# Antibody Fv replacements against a Bacillus halotolerans tetratricopeptide repeat protein

Target (residues named without a prefix): MKKGLQDAFKIGKKYLIATFHMNLGIVYRSVGQYDLSIQNLMKALQVFQEEKHIFKSKTLFNLFHVLAQKGEMNKALLYFEQGSAIVLRNNDYEYQAKFKLLKGLYFPMKMFL

Starting Fv (H: heavy, L: light, each numbered sequentially): VH: DVQLQESGPSLVKPSQTLSLTCSVTGDSIIYLSSSWIRKFPGNRLEYMGFVFHDGSIFYNPSLKSRISITRDTSKNQYYLDLNSVTTEDTATYYCANLLYGYWGQGTLVTVSA VL: DIVLTQSPATLSVTPGNSVSLSCRASQSVDDFLHWYQQKSHESPRLLIKYATTLVSGIPSRFSGSGSGTDFTLSINSVETEDFGMYFCQQLYGLLRTFGGGTKLEIK

The two are predicted to dock like this:
């Protein structure tokens, strides 16, 4: 019982720290610090590895967003592929709309043809 | 477990259209992307193009005038058409999801008079 | 096009010895590089994703290192089942490209 509670606290702290990194990554993107944004979002992503974890898809969306703003379009599309598929499976209609809007904004159809 | 399997003719005459099907089991292609890759005699691999799960398509510029990649989500299949083939198109053709490392078994297509 | 150059083209090794295979990119691909093994008459098998991440089910004697332009696949204590072709592949660009391969063969 006591060891199980200690393990639960360590896991909870891990997710709290990862959530902080995700939020810090969002703030760094909003102030134009794209490399710091990516570093923090990648730390968060490392923890949110489960495909159905709600914060994994949000972390992937923010990686897609910051890389598109940074102009790394091909790299951004890799995170789009992963994140948009998760939100389709999870019926996350809010983030489905966000992925679609952002892809349309930064990646007009002619870029692929 | 996601599985991909290529099917189509093993022999095609020069100037004709090479047409292949990739059948997917274990997941719906509305959540997946797929690439077509070919391996020439001598072990050189060439990336031909992809389709994203949202239907967006990219073609290798060297093939753009001759290639068509399509899909049918109701049949859970991807399709490759390569027009105006020559003997230099003789290769083993693969469908694959390169993000997750899913590959079909490959199908050898010989272009010969 | 992002050109991936693999070296050596052929690597002869006695089972039990360790080897390193090189892949160099003509421009930075960050960590968007995969390593595949392909044995005769088989499809490619993904070994390492994103330069360093070992794929589930792949033996721990395989490891990947590097980022940017210089990448290495290491095989600790080669086993007879490891002989075959090895390819690197980049996913940084829309036009994915492959290295020319390294043939790992018995010495």
């Amino acid at each position: 019982m006591k060891k199980g509670l200690q393990d639960a606290f360590k896991i909870g702290k891990k997710y709290l720290i990862a959530t902080f990194h995700m939020n810090l990554g969002i703030v760094y993107r909003s102030v134009g610090q794209y490399d710091l944004s990516i570093q923090n979002l990648m730390k968060a992503l490392q923890v949110f590895q489960e495909e159905k974890h709600i914060f994994k898809s949000k972390t992937l969306f923010n990686l897609f967003h910051v890389l598109a703003q940074k102009g790394e379009m091909n790299k951004a599309l890799l995170y789009f592929e992963q994140g948009s598929a998760i939100v389709l499976r999870n019926n996350d209609y809010e983030y489905q709309a966000k992925f679609k809007l952002l892809k349309g904004l930064y990646f007009p159809m002619k870029m692929f043809l | 477990d996601v599985q991909l399997q290529e099917s189509g003719p093993s022999l095609v005459k020069p100037s004709q259209t090479l047409s292949l099907t990739c059948s997917v089991t274990g997941d719906s292609i509305i959540y997946l992307s797929s690439s077509w890759i070919r391996k020439f005699p001598g072990n050189r691999l060439e990336y031909m193009g992809f389709v994203f799960h949202d239907g967006s398509i990219f073609y290798n510029p060297s093939l753009k005038s001759r290639i068509s990649i399509t899909r049918d989500t109701s049949k859970n299949q991807y399709y490759l058409d390569l027009n105006s083939v020559t003997t230099e198109d003789t290769a083993t053709y693969y469908c694959a999801n390169l993000l997750y490392g899913y590959w079909g078994q490959g199908t050898l297509v010989t272009v010969s008079a | 096009d992002i050109v991936l150059t693999q070296s050596p083209a052929t690597l002869s090794v006695t089972p039990g010895n360790s080897v390193s295979l090189s892949c160099r990119a003509s421009q930075s691909v960050d960590d968007f590089l995969h390593w595949y093994q392909q044995k005769s008459h088989e499809s490619p098998r993904l070994l390492i994703k994103y330069a360093t991440t070992l794929v589930s089910g792949i033996p721990s004697r395989f490891s990947g290192s590097g980022s940017g332009t210089d990448f290495t696949l290491s095989i600790n204590s080669v086993e007879t089942e490891d002989f075959g072709m090895y390819f690197c592949q980049q996913l940084y660009g829309l036009l994915r490209t492959f290295g020319g391969g390294t043939k790992l063969e018995i010495k």

All structures and binding effects here are inferred by computation rather than observed.

## H:F50L/L:L91V

H:Phe50 in CDR-H2 grazes Phe112, and L:Leu91 in CDR-L3 rests against Leu78. This pair is predicted to improve binding and becomes the template.

H:Leu50 now lies against Glu81, while L:Val91 only brushes Leu78. H:Phe52 gains Phe80, H:Tyr100 hydrogen-bonds to Glu51, and packing against Phe112 is lost. Smaller side chains may let the loops settle differently, though neither replacement is isolated.

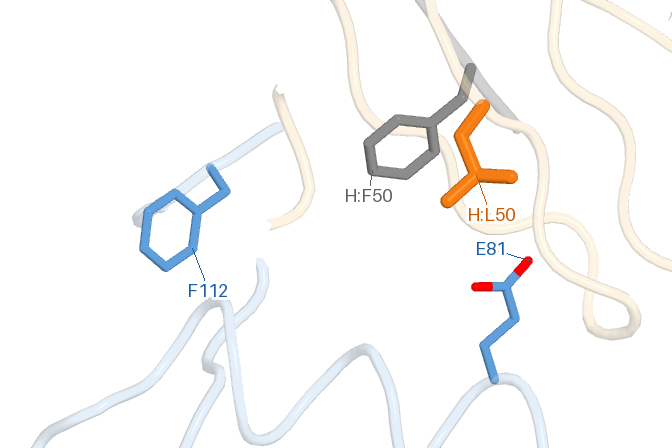
H:F50L beside Glu81 and Phe112, with the old side chain gray, the new one orange and target residues blue. These views use one predicted model apiece and draw its polar contacts as dashes; the discussion ignores those that don't recur across predictions.

## H:H53T

H:His53 in CDR-H2 hydrogen-bonds to Ser84 and contacts Ala85. On a quick pass, the model finds this mutant about binding-neutral, so the template stays.

Threonine keeps both interactions, suggesting that a small hydroxyl side chain can do the ring's job.

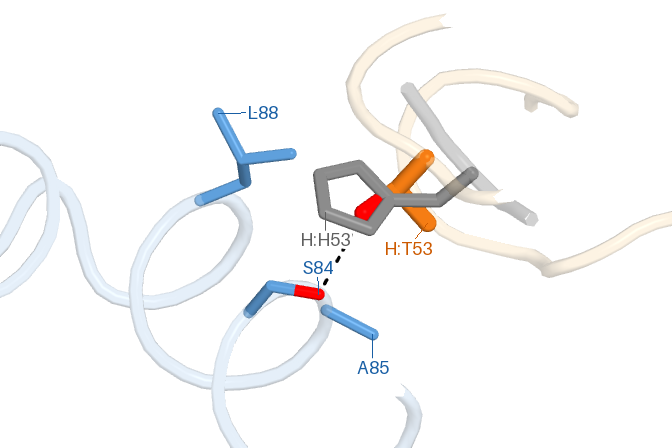
H:H53T with Ser84, Ala85 and Leu88.

## H:Y31E/H:F52Y

H:Tyr31 in CDR-H1 covers Leu88 and Arg89, while H:Phe52 sits against Phe80 and Glu81. The mutant behaves as a severely compromised binder in the prediction and is dropped.

No reliable binding mode emerges, so there are no new contacts to read. Glutamate may be a poor neighbor for Leu88, or the added hydroxyl may not fit at H:52.

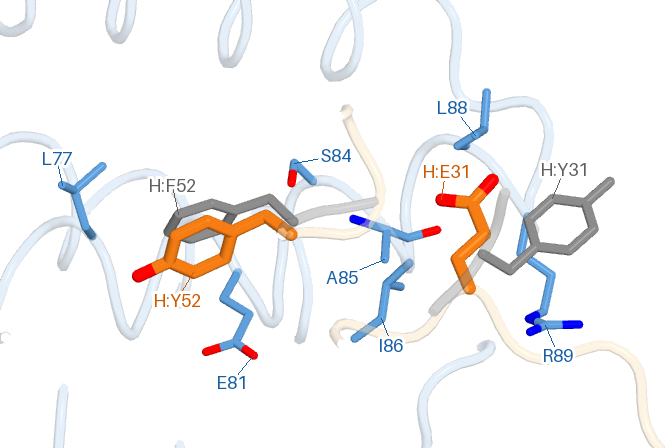
H:F52Y and H:Y31E laid onto the template's pose near Leu77, Glu81, Leu88 and Arg89.

## L:G93E

L:Gly93 in CDR-L3 lies at the fringe of Asn74 and Leu78. The replacement is annotated as affinity-enhancing by the model and joins the template.

The glutamate only skims Leu78, so its own contacts don't explain the gain. Elsewhere, H:Phe52 picks up Leu77 and Phe112, while L:Phe32 leaves Lys75. Replacing a flexible glycine may steady the loop.

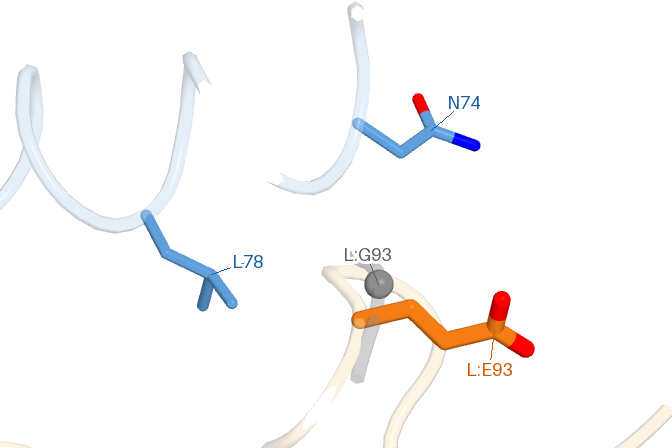
L:G93E near Asn74 and Leu78.

## H:S56D/L:F32L/L:Y92D

H:Ser56 in CDR-H2 hydrogen-bonds to Lys103, L:Phe32 in CDR-L1 contacts Met42, and L:Tyr92 in CDR-L3 leans on Lys75. The bottom line is improved predicted binding, and all three carry forward.

H:Asp56 forms a salt bridge with Lys103, as L:Asp92 does with Lys75. L:Leu32 has only light contact with Met42 and Tyr79. L:Asp31 gains a hydrogen bond to Gln46 and L:Leu94 a backbone one to Asn74, while H:Lys64 releases Leu113. Pairing acids with lysines plausibly helps, but the credit cannot be divided.

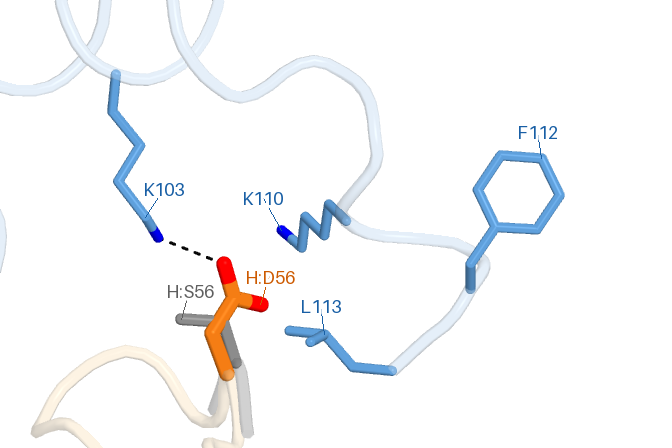
H:S56D with Lys103 and Lys110.

## H:Y31W/H:Y100N/L:E93V/L:L94R

H:Tyr31 covers Leu88 and Arg89, and H:Tyr100 in CDR-H3 hydrogen-bonds to Glu51. L:Glu93 is peripheral, whereas L:Leu94 nestles among Asn74, Leu77 and Leu78. The computed consequence is much worse binding, and the template stands.

The model cannot place this mutant with confidence. Putting arginine against two leucines is one suspect, and removing the tyrosine that reaches Glu51 is another.

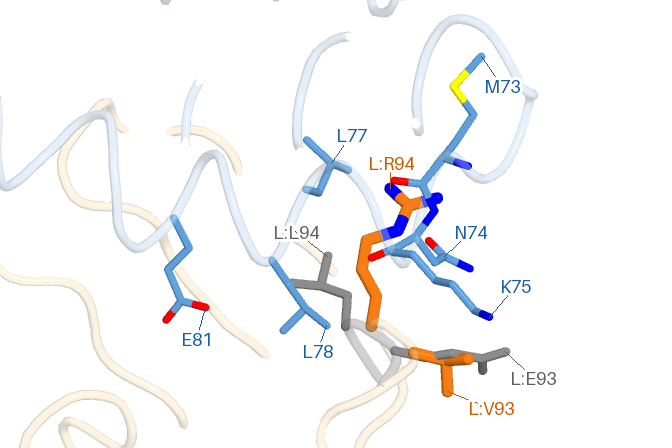
L:L94R and L:E93V overlaid on the template's pose around Asn74, Lys75, Leu77 and Leu78.

## H:Y59Q/L:D92I

H:Tyr59 in CDR-H2 just reaches Leu113, and L:Asp92 is salt-bridged to Lys75. In the model, this pair seems to hurt binding, so it is set aside.

H:Gln59 settles against Leu113. L:Ile92 still touches Lys75 but cannot pair with its charge, a role L:Asp30 takes up while coming close to the like-charged Glu72. The H:Leu50–Glu81, H:Phe52–Leu77 and L:Asp31–Gln46 contacts disappear, so the cost may be spread across the interface.

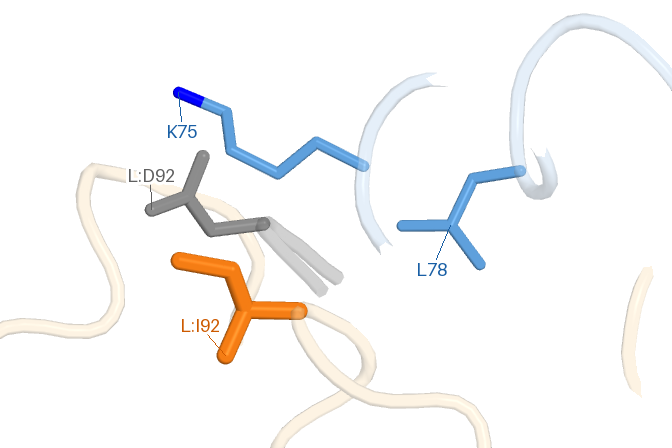
L:D92I beside Lys75 and Leu78.

## H:I30Q/H:Y31R/H:I57S

H:Ile30 in CDR-H1 grazes Leu88, H:Tyr31 covers Leu88 and Arg89, and H:Ile57 in CDR-H2 grazes Leu113. The mutant behaves about like the template in predicted binding and is not adopted.

H:Gln30 stays marginal, H:Ser57 makes no lasting contact, and H:Arg31 keeps Leu88, probably through its long aliphatic stem. The H:Asp27–Arg89 salt bridge and the H:His53–Ser84 hydrogen bond are lost, perhaps offset by H:Tyr100 reaching Ala85 and Arg89. An aromatic ring at H:31 appears to be optional.

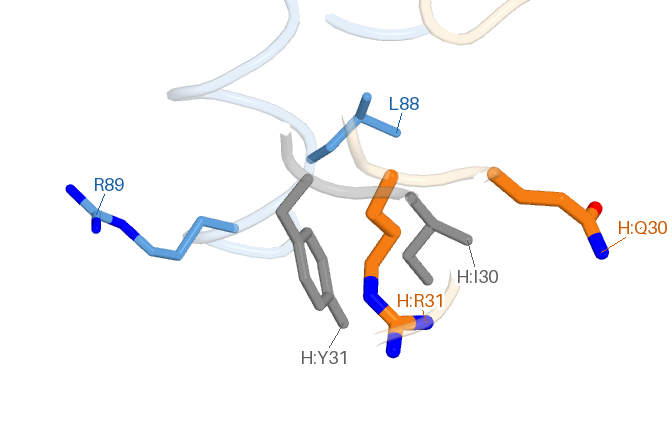
H:Y31R and H:I30Q with Leu88 and Arg89.

## H:H53Q/H:D54E/H:D56K/H:Y100S

H:His53 hydrogen-bonds to Ser84, H:Asp54 and H:Asp56 both pair with Lys103, and H:Tyr100 holds Glu51. This set is predicted to lower affinity and is left behind.

H:Gln53 bonds to the Glu81 backbone instead, and H:Glu54 preserves its salt bridge. H:Lys56 hardly meets Lys103, and H:Ser100 loses Glu51. The likely costs are a positive charge facing a lysine and a side chain too short to reach its partner.

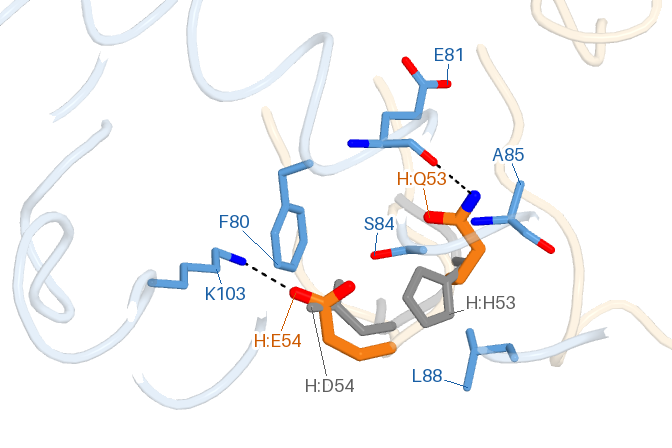
H:H53Q and H:D54E among Phe80, Glu81, Ser84, Leu88 and Lys103.

## H:I30K/H:H53T/L:D31K/L:L95P

H:Ile30 grazes Leu88, and H:His53 engages Ser84, Ala85 and Leu88. L:Asp31 in CDR-L1 hydrogen-bonds to Gln46, while L:Leu95 in CDR-L3 has no persistent partner. The net result is better modelled binding, making this the template.

H:Thr53 keeps the same partners, both new lysines make only glancing contact, and L:Pro95 stays off the target. Next door, L:Leu94 gains another backbone hydrogen bond to Asn74, so proline may be shaping the loop favorably. H:H53T alone was neutral earlier, which points toward the other replacements without singling one out.

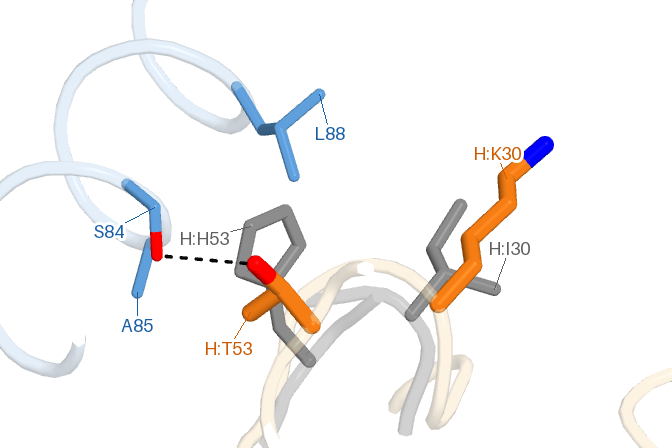
H:H53T and H:I30K near Ser84, Ala85 and Leu88.

## H:Y31N/H:L32I/H:F52Y/H:Y100L

H:Tyr31 covers Leu88 and Arg89, H:Leu32 brushes Arg89, H:Phe52 lies across Leu77, Phe80 and Glu81, and H:Tyr100 bonds to Glu51. With these replacements, predicted binding worsens sharply, and the template is retained.

No dependable complex is obtained. H:F52Y again accompanies a collapse, perhaps because its hydroxyl disturbs a snug, largely nonpolar site, but both times H:Tyr31 changes too.

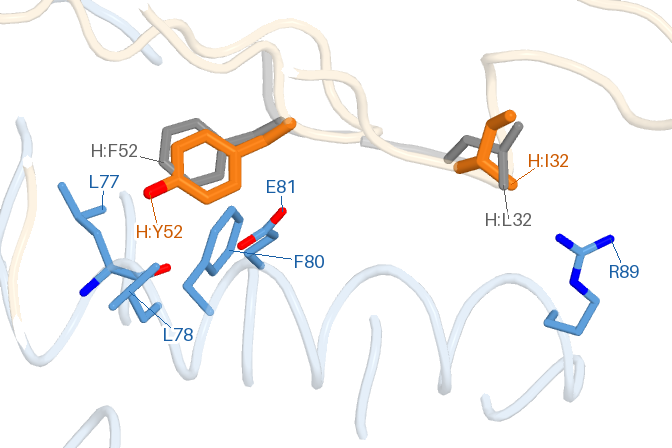
H:F52Y and H:L32I placed on the template's pose beside Leu77, Phe80, Glu81 and Arg89.

## L:E93H/L:L94T

L:Glu93 now rests against Asn74 and Lys75. L:Leu94 bonds to Asn74 through its backbone and contacts Leu77 and Leu78. The pair seems to hurt modelled binding badly and is discarded.

The Fv shifts on the target. L:His93 scarcely reaches Asn74, L:Thr94 ends up against Leu113, and L:Asp92 loses its packing with Lys75. These neighbors probably help anchor CDR-L3 at the Asn74 site.

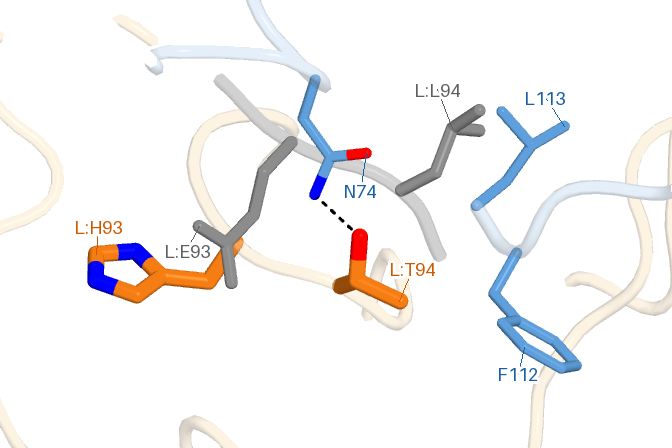
L:L94T and L:E93H with Asn74, Phe112 and Leu113, the old binder laid onto the new pose.

## H:L99K/L:L94F

H:Leu99 in CDR-H3 lies against Glu81 and Gln82, and L:Leu94 against Asn74, Leu77 and Leu78. The mutant comes out as a weaker binder in the prediction and is not kept.

L:Phe94 retains the leucine's interactions. H:Lys99 trades its packing for a salt bridge with Glu51, and H:Thr53 loses Ser84 and Leu88. An ion pair at that loop may not repay the lost contact with the helix.

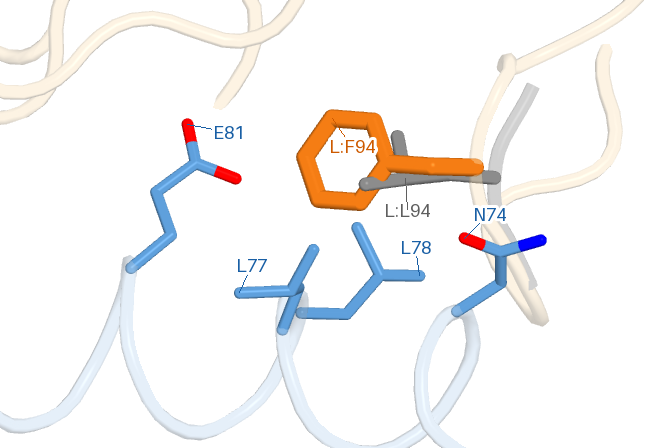
L:L94F against Asn74, Leu77 and Leu78.

## H:K30W/H:L32D/H:S33V/H:D54T

H:Lys30 and H:Leu32 brush Leu88 and Arg89, respectively. H:Ser33 in CDR-H1 hydrogen-bonds to Glu81, while H:Asp54 touches Phe80 and pairs with Lys103. The model marks this set as strongly affinity-lowering, so the template stays.

No trustworthy pose remains. Valine cannot offer serine's hydroxyl, and threonine lacks aspartate's charge. Either loss could matter, as could a distorted CDR-H1.

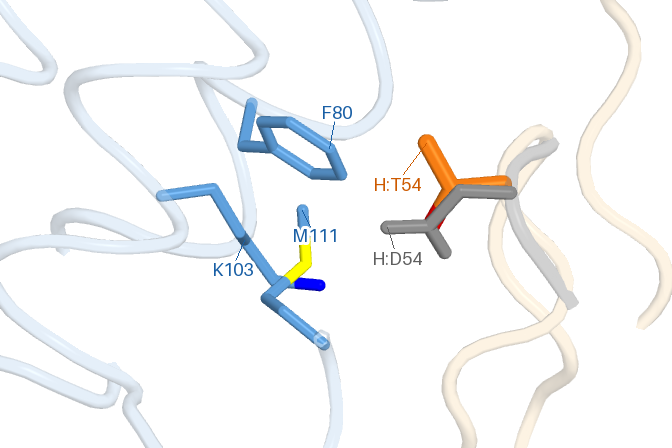
H:D54T superimposed on the template's pose near Phe80 and Lys103.

## L:D92Q

L:Asp92 lies against Lys75 and forms a salt bridge with it. The upshot is that predicted binding is essentially unaffected, and aspartate stays.

Glutamine keeps the contact without the charge. L:Tyr50 gains a hydrogen bond to Gln49, while H:Tyr100 loses Glu51. The Lys75 salt bridge therefore looks dispensable, so its loss alone is unlikely to explain H:Y59Q/L:D92I.

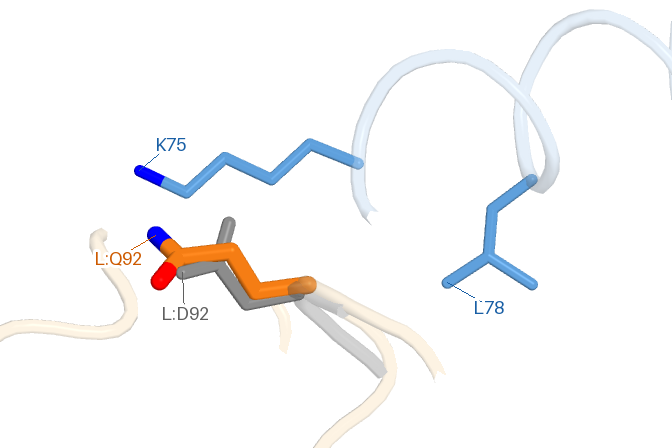
L:D92Q beside Lys75 and Leu78.

## H:L50F/L:V55E

H:Leu50 contacts Glu81, while L:Val55 in CDR-L2 has no regular target contact. With this pair, computed binding worsens, and neither replacement is kept.

The restored phenylalanine still meets Glu81, and L:Glu55 stays clear of the target, so the contacts don't explain the decline. It fits the earlier gain with leucine at H:50, though neither comparison isolates that position.

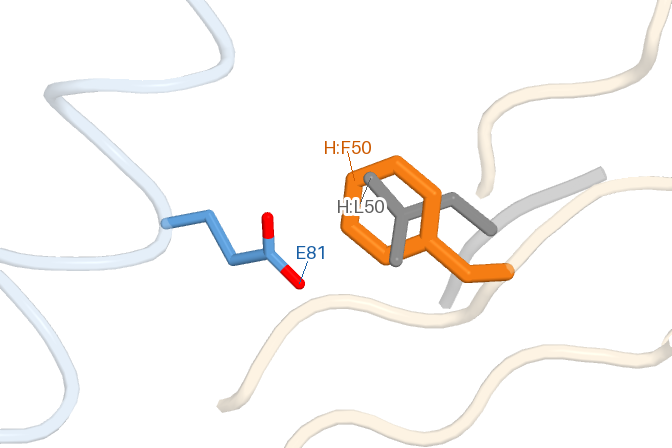
H:L50F next to Glu81.

## H:I57L/H:Y100V/L:L94N

H:Ile57 grazes Lys110, H:Tyr100 bonds to Glu51, and L:Leu94 sits among Asn74, Leu77 and Leu78. This combination seems to hurt predicted binding and is dropped.

H:Leu57 and H:Val100 make no sustained contact. L:Asn94 keeps the backbone bonds and Leu78 but loses its packing with Asn74 and Leu77. Reduced nonpolar contact there and the missing Glu51 interaction are both plausible causes.

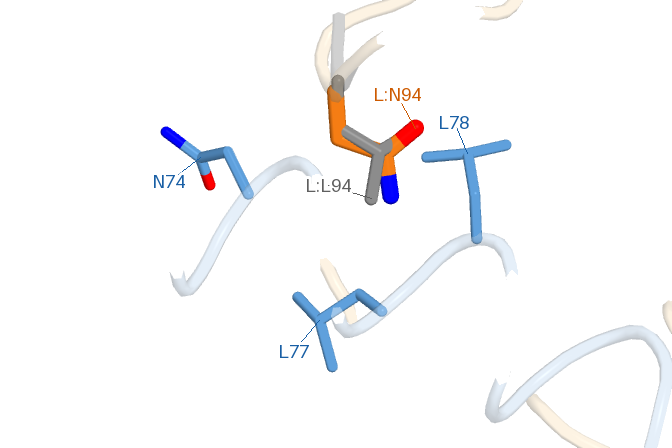
L:L94N with Asn74, Leu77 and Leu78.

## The resulting design

The best design carries H:I30K/H:F50L/H:H53T/H:S56D and L:D31K/L:F32L/L:L91V/L:Y92D/L:G93E/L:L95P. It is predicted to bind far better than the starting Fv, with a confidently modelled interface.

Final sequence: VH: DVQLQESGPSLVKPSQTLSLTCSVTGDSIKYLSSSWIRKFPGNRLEYMGLVFTDGDIFYNPSLKSRISITRDTSKNQYYLDLNSVTTEDTATYYCANLLYGYWGQGTLVTVSA VL: DIVLTQSPATLSVTPGNSVSLSCRASQSVDKLLHWYQQKSHESPRLLIKYATTLVSGIPSRFSGSGSGTDFTLSINSVETEDFGMYFCQQVDELPRTFGGGTKLEIK

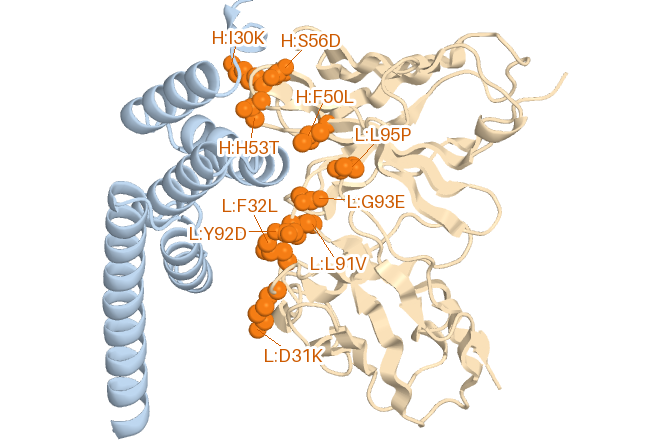
The whole final complex, with the target pale blue, the binder pale orange and side chains that differ from the start as orange spheres.

## What this target wants

The predictions favor a binder that covers the helical surface from Asn74 to Arg89, though most evidence comes from combined replacements. The nonpolar contacts come from H:Phe52 against Leu77 and Phe80, L:Leu94 against Leu77 and Leu78, and H:Leu50 and H:Leu99 against Glu81. H:Tyr31 covers Leu88, where arginine also seems tolerated.

The favored polar partners are H:Ser33 and L:Arg96 for Glu81, threonine or histidine at H:53 for Ser84, and acids at H:54 and H:56 for Lys103. H:Asp27 pairs with Arg89 and H:Tyr100 reaches Glu51, although each contact vanishes in one neutral mutant. In CDR-L3, the models favor glutamate over glycine at L:93, accept aspartate or glutamine at L:92, and keep the L:94 backbone bonded to Asn74.

The predictions argue for avoiding tyrosine at H:52, lysine at H:56 or H:99, smaller residues at H:100, polar or charged residues at L:94, and removal of the H:33 hydroxyl together with the H:54 charge. Each appears only in mutants with poorer predicted binding, but always alongside other replacements.